The target is a YozE SAM-like domain-containing protein from Sphingomonas, and the sequence used here may be a single domain of it. Its site spans helices and loops, and mixes acidic side chains with arginines and nonpolar residues.

Target sequence: MQQQFGGWLVTQKGRIDWIGQLADSAARDPRFPQRADPDGVRAHLIARGADGDMFEMLDDAEREWRRGA

Starting antibody Fv: VH: QVQLQQSGPRLVRPSQTLSLTCAISGDSVSNSRAAWSWIRQSPSRGLEWLGRTYYGVSWYNDYAVSVKSRITVNPDTSRNQFTLQLNSVTPEDTALYYCARMQRNSPSYGAGYFDYWGQGTLVTVSS VL: QSALTQPASVSGSPGQSITISCTGTSSDIGDQDAVNWYQQHPDKAPKVLLYEVSKRPSGVSSRFSGSKSGNTASLTISGLQAEDQADYHCSSKTDGDTYVFGGGTKLTVL

Structure prediction before any mutation:
Amino acid sequence: MQQQFGGWLVTQKGRIDWIGQLADSAARDPRFPQRADPDGVRAHLIARGADGDMFEMLDDAEREWRRGA
Amino acid sequence: QVQLQQSGPRLVRPSQTLSLTCAISGDSVSNSRAAWSWIRQSPSRGLEWLGRTYYGVSWYNDYAVSVKSRITVNPDTSRNQFTLQLNSVTPEDTALYYCARMQRNSPSYGAGYFDYWGQGTLVTVSS
Amino acid sequence: QSALTQPASVSGSPGQSITISCTGTSSDIGDQDAVNWYQQHPDKAPKVLLYEVSKRPSGVSSRFSGSKSGNTASLTISGLQAEDQADYHCSSKTDGDTYVFGGGTKLTVL
């Protein structure tokens, strides 16, 4: 059974790649929506004023998450 | 400790290109947890953010709408500095120019505040 | 013509509280919690007081507090002191990944 995207992303903390950089921020965010789908996580990042590179990282993370489905 | 040292001409003629340099010590221009901005200040318009460069996976640029057609902000990793080029200047571009670091620290997903500023360069655009 | 609107000046007596407003659009303020406040003394670069609406960096007095409601952010200075006499600037990150500043507010301590 696949984790919800938000929860899965938090588990990606500690990776040394680009997705790991986003995941490290998510893991340190007490309000991060761990039960959200990709659109819910995107909305959260918009509300936090995330820089444009974070959305590129999010798109890559979503593609990887969907491939593991 | 981070220090930003500005250099560049103080007088520029109308229609020419304004060029300023900001040398960085105590940090790297390619530090992915920072963004490097130019901000100017004039009595009539106050503080005005012009643009930035920062390194994520690649180099990113963001520019204020008001100057987007005329501005370039470039990193120089070999000299650990970044530059401002503002083309086609007019007397309305006369201002005190600052370079500034913005921290992009977690958990803010890159958004932050300007924590280190250069000394400022008063640039006059006049014939 | 600043993207964010601040009062041009405000004054108060030592010990009083004052509030400085910063108003923009939903794209400039309301949609995000990215409002920052800077203090600027004469002939000096601005210094951050608050970020993310209400967070204080280390070393900033708790007399400075911030809030946001809709498209208006507020800086409150309690227990006003002579050294608080300065210019105060708000800024925000917009939906378009750019930054905007208010026109600034001159605070006079009388």
């Amino acid at each position: 059974m696949q984790q919800q995207f938000g929860g899965w992303l938090v588990t990606q903390k500690g990776r040394i790649d680009w997705i790991g950089q986003l995941a490290d921020s998510a893991a340190r965010d007490p309000r991060f929506p761990q039960r959200a789908d990709p659109d819910g996580v995107r909305a959260h990042l918009i509300a936090r004023g995330a820089d444009g590179d974070m959305f590129e990282m999010l798109d890559d993370a979503e593609r990887e998450w969907r491939r593991g489905a | 400790q981070v220090q930003l040292q500005q250099s560049g001409p103080r007088l520029v003629r109308p229609s020419q290109t304004l060029s300023l340099t900001c040398a960085i010590s105590g940090d790297s221009v390619s530090n992915s947890r920072a963004a490097w901005s130019w901000i100017r200040q004039s009595p009539s318009r106050g503080l005005e953010w012009l643009g930035r460069t920062y390194y994520g996976v690649s180099w990113y640029n963001d520019y204020a709408v008001s100057v987007k057609s005329r501005i370039t902000v470039n990193p120089d990793t070999s000299r650990n500095q970044f530059t401002l080029q503002l083309n086609s200047v007019t007397p309305e571009d006369t201002a005190l120019y600052y370079c500034a670091r913005m921290q992009r620290n977690s958990p803010s997903y890159g958004a932050g505040y300007f924590d280190y500023w250069g000394q400022g360069t008063l640039v006059t655009v006049s014939s | 013509q600043s993207a964010l609107t601040q009062p041009a000046s405000v004054s108060g007596s030592p010990g009083q509280s004052i509030t400085i407003s910063c108003t923009g659009t939903s794209s400039d303020i309301g949609d995000q919690d990215a409002v920052n406040w800077y203090q600027q003394h004469p002939d000096k670069a601005p210094k951050v007081l608050l970020y993310e609406v209400s967070k204080r960096p280390s070393g900033v007095s708790s007399r400075f507090s911030g809030s946001k409601s809709g498209n208006t952010a507020s800086l409150t200075i309690s227990g006003l002191q002579a050294e608080d006499q300065a210019d105060y600037h708000c800024s925000s990150k917009t939906d378009g990944d750019t930054y905007v500043f208010g026109g600034g507010t001159k605070l006079t301590v009388l």

Binder residues carry H: for the heavy chain or L: for the light chain, and target residues have no prefix. Numbering is sequential along each chain, with no antibody scheme. All structures here are computed models, and all binding outcomes are predictions drawn from them, not measurements. Each mutant is made from the running best, initially the starting design.

H:R104K changes a CDR-H3 arginine that forms salt bridges with D51 and D53. By prediction, this variant probably binds less strongly, and it is dropped. It has no reliable pose to inspect. Lysine keeps the charge, so the loss suggests that arginine's broad guanidinium group is better at spanning the aspartates.

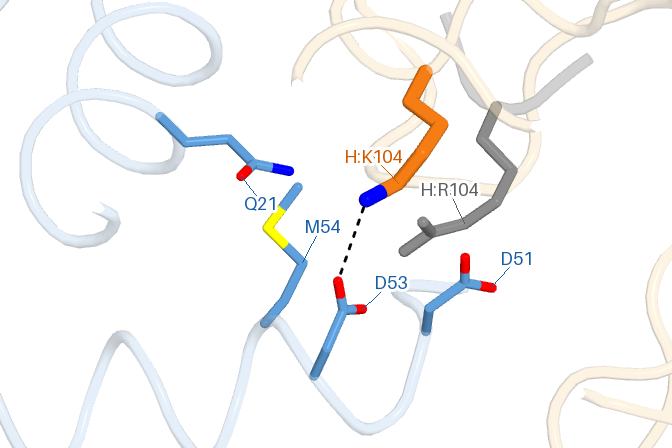
H:R104K beside Q21, D51, D53 and M54, with the old side chain gray, the new one orange and target residues blue. Dashes in these pictures mark polar contacts in a single prediction; the text counts only contacts that most of the models share.

H:Y109D replaces a CDR-H3 tyrosine that lies against L22, S25, A26, D29, H44, L45, R48 and A50. The tyrosine also hydrogen bonds to D29 and, backbone to backbone, to D51. The mutation is expected to weaken binding and is not kept. The new contacts are uncertain, but a short, charged aspartate is presumably a poor filler for a partly nonpolar pocket that already holds D29.

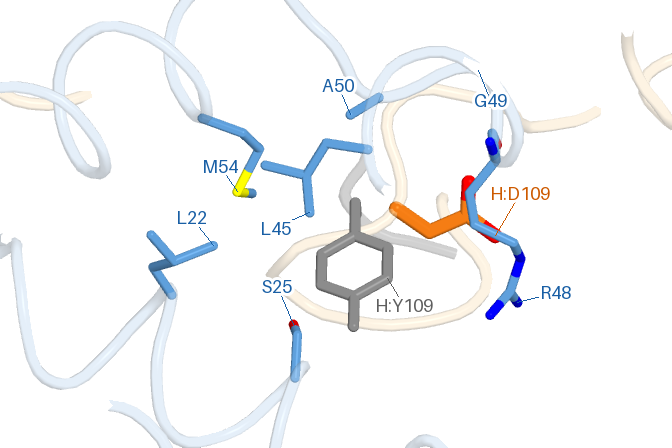
H:Y109D laid onto the earlier pose, with L22, S25, L45, R48 and A50.

H:G56N/H:Y60F/H:R104F alters residues around D53. In CDR-H2, H:G56 grazes that aspartate and H:Y60 rests on it, while H:R104 pairs with it and with D51. Set against the running best, the variant has inferior predicted binding and is discarded. The model cannot place it with confidence. Losing the arginine's salt bridges is a plausible cause, though the mutations are not separated here.

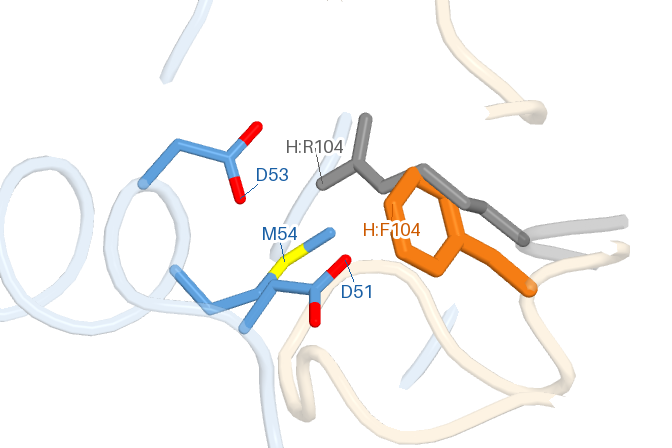
H:R104F laid onto the earlier pose, near D51, D53 and M54.

L:E52D shortens a CDR-L2 glutamate that makes a salt bridge with R48. The modelled variant probably binds less strongly, so the starting design remains the running best. No dependable pose emerges. Aspartate has the same charge with one methylene fewer, which suggests that reach matters here.

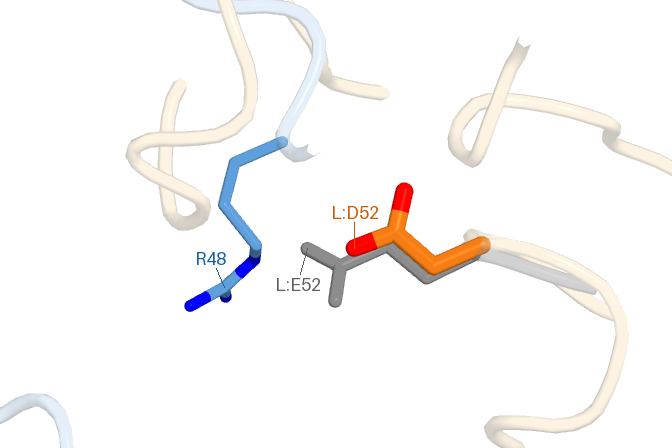
L:E52D laid onto the earlier pose, next to R48.

H:S58R puts arginine in place of a CDR-H2 serine with no consistent target contact. It is expected to improve binding, and the mutant becomes the running best. H:R58 forms a salt bridge with E56. Nearby, H:Y60 gains a hydrogen bond to E56, and H:Y54 settles against D51. The likely benefit is that a long, positive side chain reaches an acid that serine leaves unused.

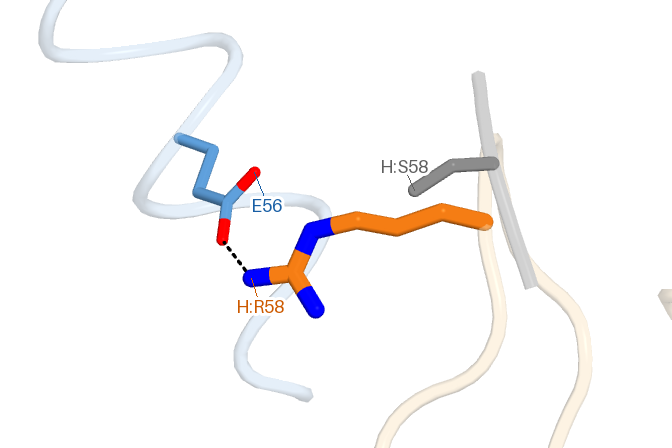
H:S58R with target residue E56.

H:Y54K/H:R104K/L:Q32W involves both chains. H:Y54 in CDR-H2 contacts D51 and D53 and hydrogen bonds to the G52 backbone, H:R104 bridges the same aspartates, and L:Q32 in CDR-L1 brushes I46 and A47. Compared with the running best, the variant's computed binding is inferior, and none of its mutations is kept. Its placement is unresolved. The outcome agrees with that of H:R104K alone, so it says little about the other mutations.

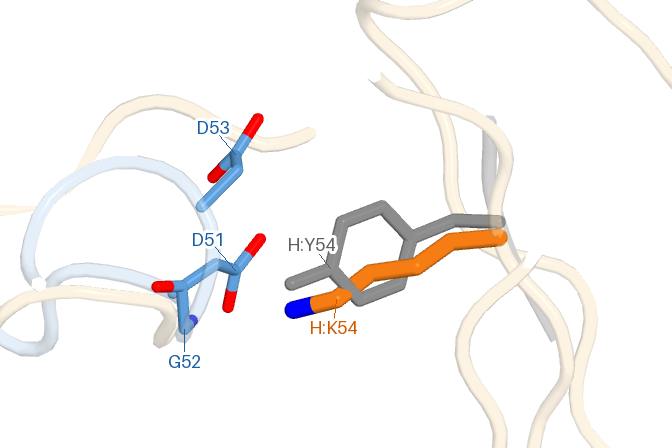
H:Y54K laid onto the earlier pose, with D51, G52 and D53.

H:R104M swaps the arginine that pairs with D51 and D53 for a long, neutral side chain. In the prediction, this variant probably binds far less strongly, and arginine stays. There is no trustworthy pose, but methionine cannot form salt bridges and may leave the aspartates poorly compensated. Taken with the lysine result, this suggests that both the charge and the shape of arginine count.

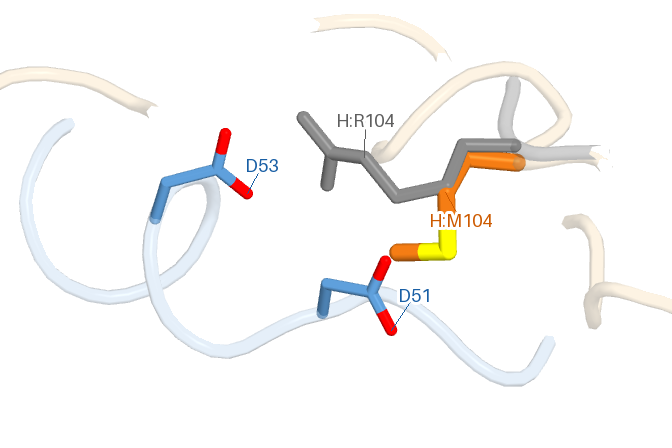
H:R104M laid onto the earlier pose, beside D51 and D53.

H:Y60F removes the hydroxyl from a tyrosine that rests on D53 and hydrogen bonds to E56. The mutation is expected to improve binding and is carried forward with H:S58R. The hydrogen bond disappears, but H:F60 lies against G52 as well as D53, and H:P107 picks up contact with R28. With H:R58 already serving E56, the hydroxyl may be dispensable, and the ring may sit better without it. The same mutation appears in the earlier losing combination with H:G56N and H:R104F, so a group's outcome need not hold for each member.

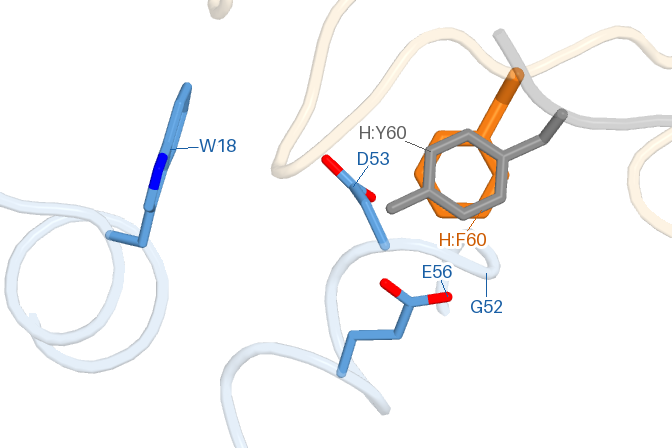
H:Y60F among W18, G52, D53 and E56.

H:S32L/H:G56E/H:Y109M changes each heavy-chain CDR. H:S32 in CDR-H1 touches W18 and hydrogen bonds to Q21, H:G56 skims W18 and D53, and H:Y109 fills its pocket while bonding to D29 and the D51 backbone. Against the running best, the variant's predicted binding is far inferior, and it is set aside. The model finds no firm arrangement. Methionine lacks the tyrosine's ring and hydroxyl, glutamate adds negative charge near D53, and leucine has no polar group for Q21. Any of these could contribute.

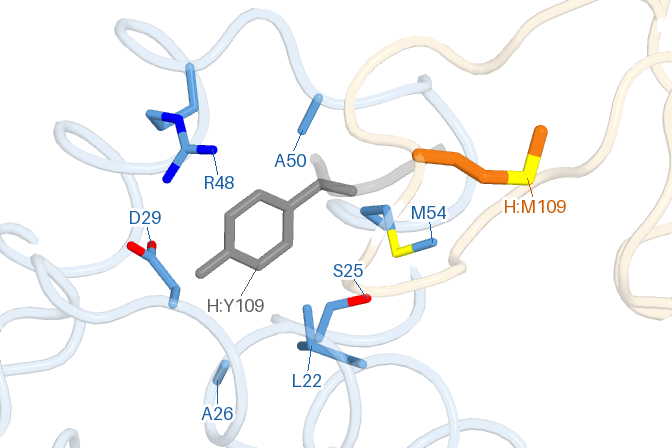
H:Y109M laid onto the earlier pose, with L22, S25, A26, D29, R48 and A50.

L:K93E reverses the charge of a CDR-L3 lysine that forms a salt bridge with D51 and a hydrogen bond to the G49 backbone. As modelled, the variant probably binds far less strongly, and lysine is retained. The new contacts cannot be read reliably. Glutamate would likely repel D51, and its side chain cannot donate a hydrogen bond to a backbone carbonyl.

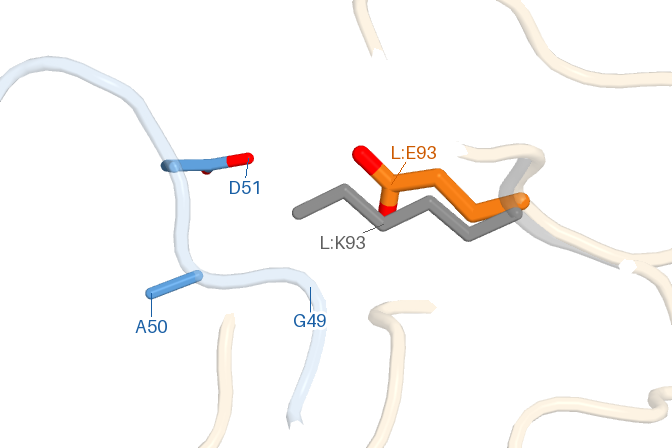
L:K93E laid onto the earlier pose, near G49, A50 and D51.

H:V57R/L:D33Y/L:D97R replaces a valine and two aspartates. H:V57 in CDR-H2 sits against W18, E56 and M57. L:D33 in CDR-L1 has no lasting contact in the running best, and L:D97 in CDR-L3 only grazes G49, A50 and G52. The combination is expected to improve binding and becomes the running best.

H:R57 keeps the contact with W18 and adds a salt bridge to D60. L:Y33 rests on P30, while L:R97 hydrogen bonds to the A50 backbone and lies along D51. L:K93 also gains a hydrogen bond to the R48 backbone. Removing acids and adding arginines plausibly suits this acidic surface, and aromatic rings often fit well against proline, but no single mutation can be given the credit.

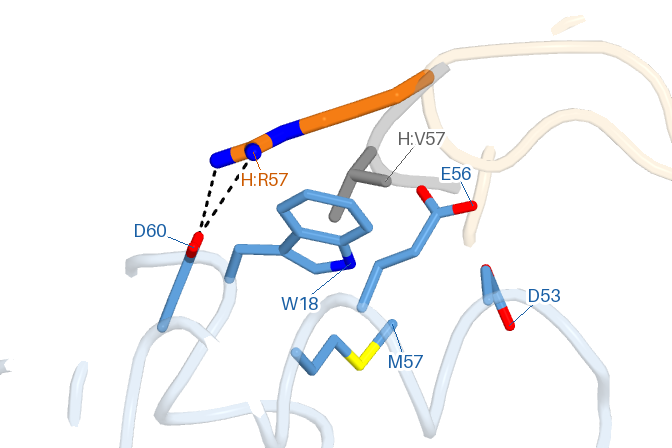
H:V57R with W18, D53, E56, M57 and D60.

H:S32R/H:N105W/H:G110K enlarges three small residues. H:S32 now only brushes Q21. In CDR-H3, H:N105 hydrogen bonds to R28 through both backbone and side chain, and H:G110 lightly touches D51 and M54. Set against the running best, the variant has far inferior computed binding and is dropped. Its pose is too uncertain to show why. Crowding around CDR-H3 and loss of the asparagine's side-chain bond are both possible.

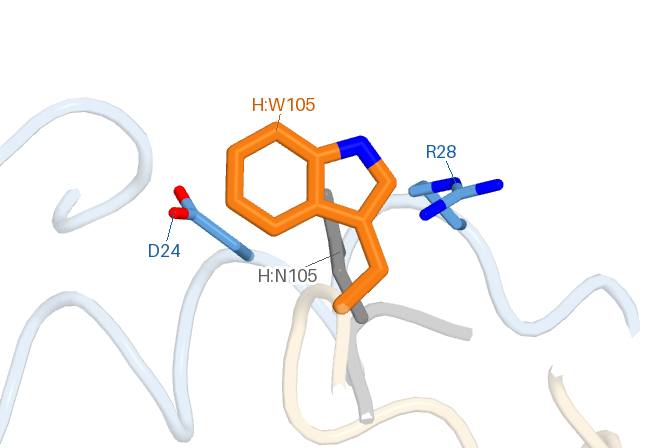
H:N105W laid onto the earlier pose, beside D24 and R28.

L:K93E comes up again in the updated running best, where the lysine hydrogen bonds to the backbones of R48 and G49 but has no salt bridge with D51. The prediction is that this variant probably binds less strongly, so lysine stays. L:E93 makes no stable target contact, and L:Y33 loses P30, although H:Y109 gains contact with M54. The losses in both backgrounds suggest that this stretch of the target prefers a positive hydrogen-bond donor. The smaller penalty here may reflect having no salt bridge to lose.

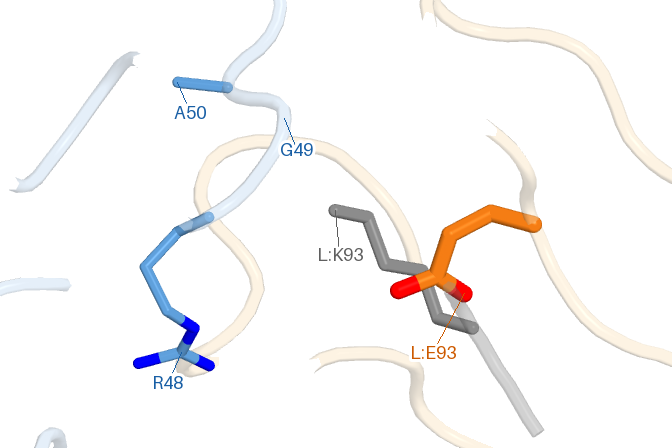
L:K93E with R48, G49 and A50.

H:R104W/H:S108G/H:Y109R reworks CDR-H3. H:R104 pairs with D51 and D53, H:S108 has no persistent contact, and H:Y109 occupies the pocket lined by L22, A26, L45 and their neighbours. These mutations are expected to weaken binding greatly and are not kept. The binder takes a different pose, in which H:W104 lies against G52, D53 and E56 and hydrogen bonds to E56. The H:G108 backbone bonds to R42, and H:R109 pairs with D59 while sitting close to the like charge of R42. These new contacts apparently cannot make up for the lost aspartate bridges and tyrosine packing.

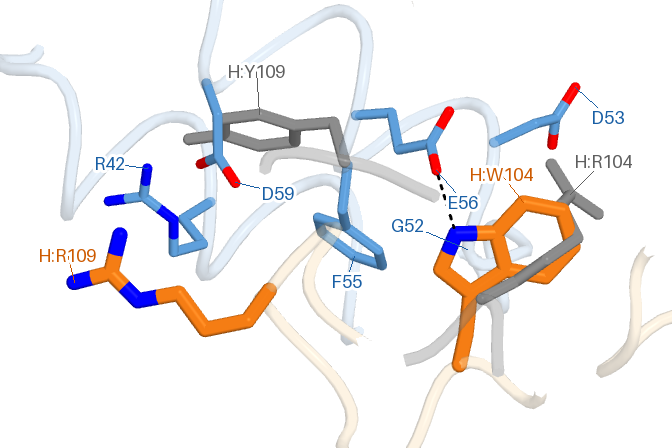
H:R104W/H:Y109R with the old binder laid onto the new pose, showing R42, G52, D53, E56 and D59.

H:P107D/H:G110L/L:D95Y alters CDR-H3 and CDR-L3. H:P107 rests on R28 and D29, H:G110 skims D51 and M54, and L:D95 just reaches G49. Compared with the running best, the variant's predicted binding is far inferior, and it is discarded. The pose shifts, with the H:D107 backbone bonding to R28, H:L110 meeting R48 and G49, and L:Y95 touching I46. H:Y109 gains M54 but loses A26, and L:K93 regains its salt bridge with D51. The backbone hydrogen bonds from H:N105 to R28 and from H:S106 to S25 are lost. Proline and glycine both strongly influence backbone shape, so replacing them may unseat the loop, though neither mutation is tested alone.

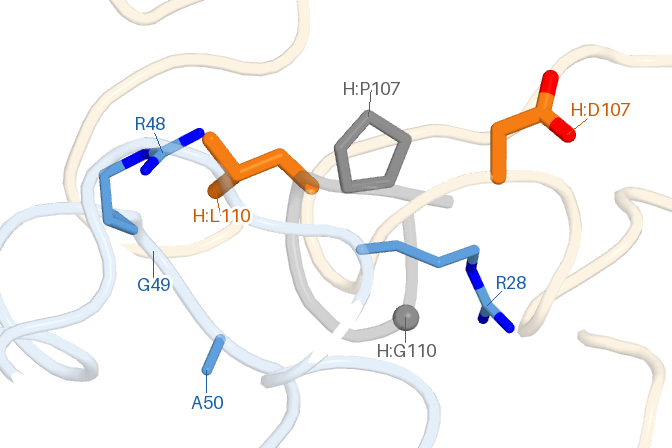
H:P107D/H:G110L with the old binder laid onto the new pose, showing R28, R48, G49 and A50.

The best design overall is the start plus H:V57R/H:S58R/H:Y60F/L:D33Y/L:D97R. It is predicted to bind far better than the starting design, and its interface is modelled with moderate confidence.

Final sequences: VH: QVQLQQSGPRLVRPSQTLSLTCAISGDSVSNSRAAWSWIRQSPSRGLEWLGRTYYGRRWFNDYAVSVKSRITVNPDTSRNQFTLQLNSVTPEDTALYYCARMQRNSPSYGAGYFDYWGQGTLVTVSS VL: QSALTQPASVSGSPGQSITISCTGTSSDIGDQYAVNWYQQHPDKAPKVLLYEVSKRPSGVSSRFSGSKSGNTASLTISGLQAEDQADYHCSSKTDGRTYVFGGGTKLTVL

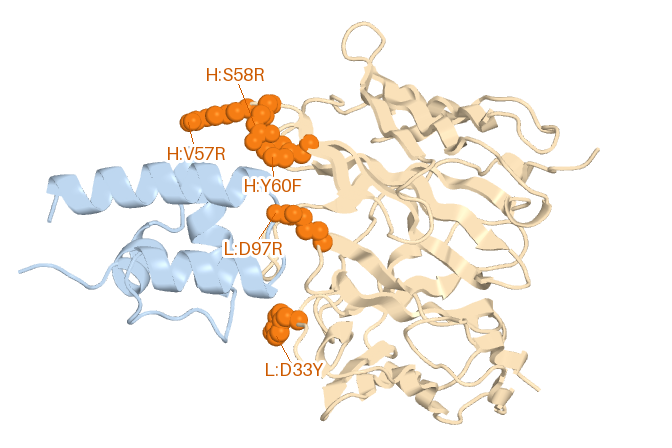
The whole final complex, with the target pale blue, the binder pale orange and the side chains that differ from the start as orange spheres.

The predictions favor a binder anchored by CDR-H3. H:R104 pairs with D51 and D53, and even lysine falls short as a substitute. H:Y109 supplies an aromatic ring for the pocket around L22, A26 and L45, along with a hydroxyl for D29. The surrounding H:N105, H:P107 and H:G110 seem best left alone, although that evidence comes only from combined mutations.

Around this anchor, the models favor long, positive side chains facing the target's acids and loop backbone. The clearest cases are H:R58 at E56 and L:K93 at R48 and G49. H:R57 at D60 and L:R97 at A50 and D51 are supported only as a set with the aromatic L:Y33 at P30. With H:R58 present, H:F60 is preferred to tyrosine against G52 and D53. The target's arginines call for the opposite charge: L:E52 pairs with R48 in the starting model and R28 in the final one, and glutamate outranks aspartate where the two are compared.

The changes to avoid, by these predictions, are replacing H:R104 or H:Y109, making L:K93 acidic, shortening L:E52 and, less certainly, adding bulk at H:G110. New contacts do not appear to pay when they come at the cost of CDR-H3's fit.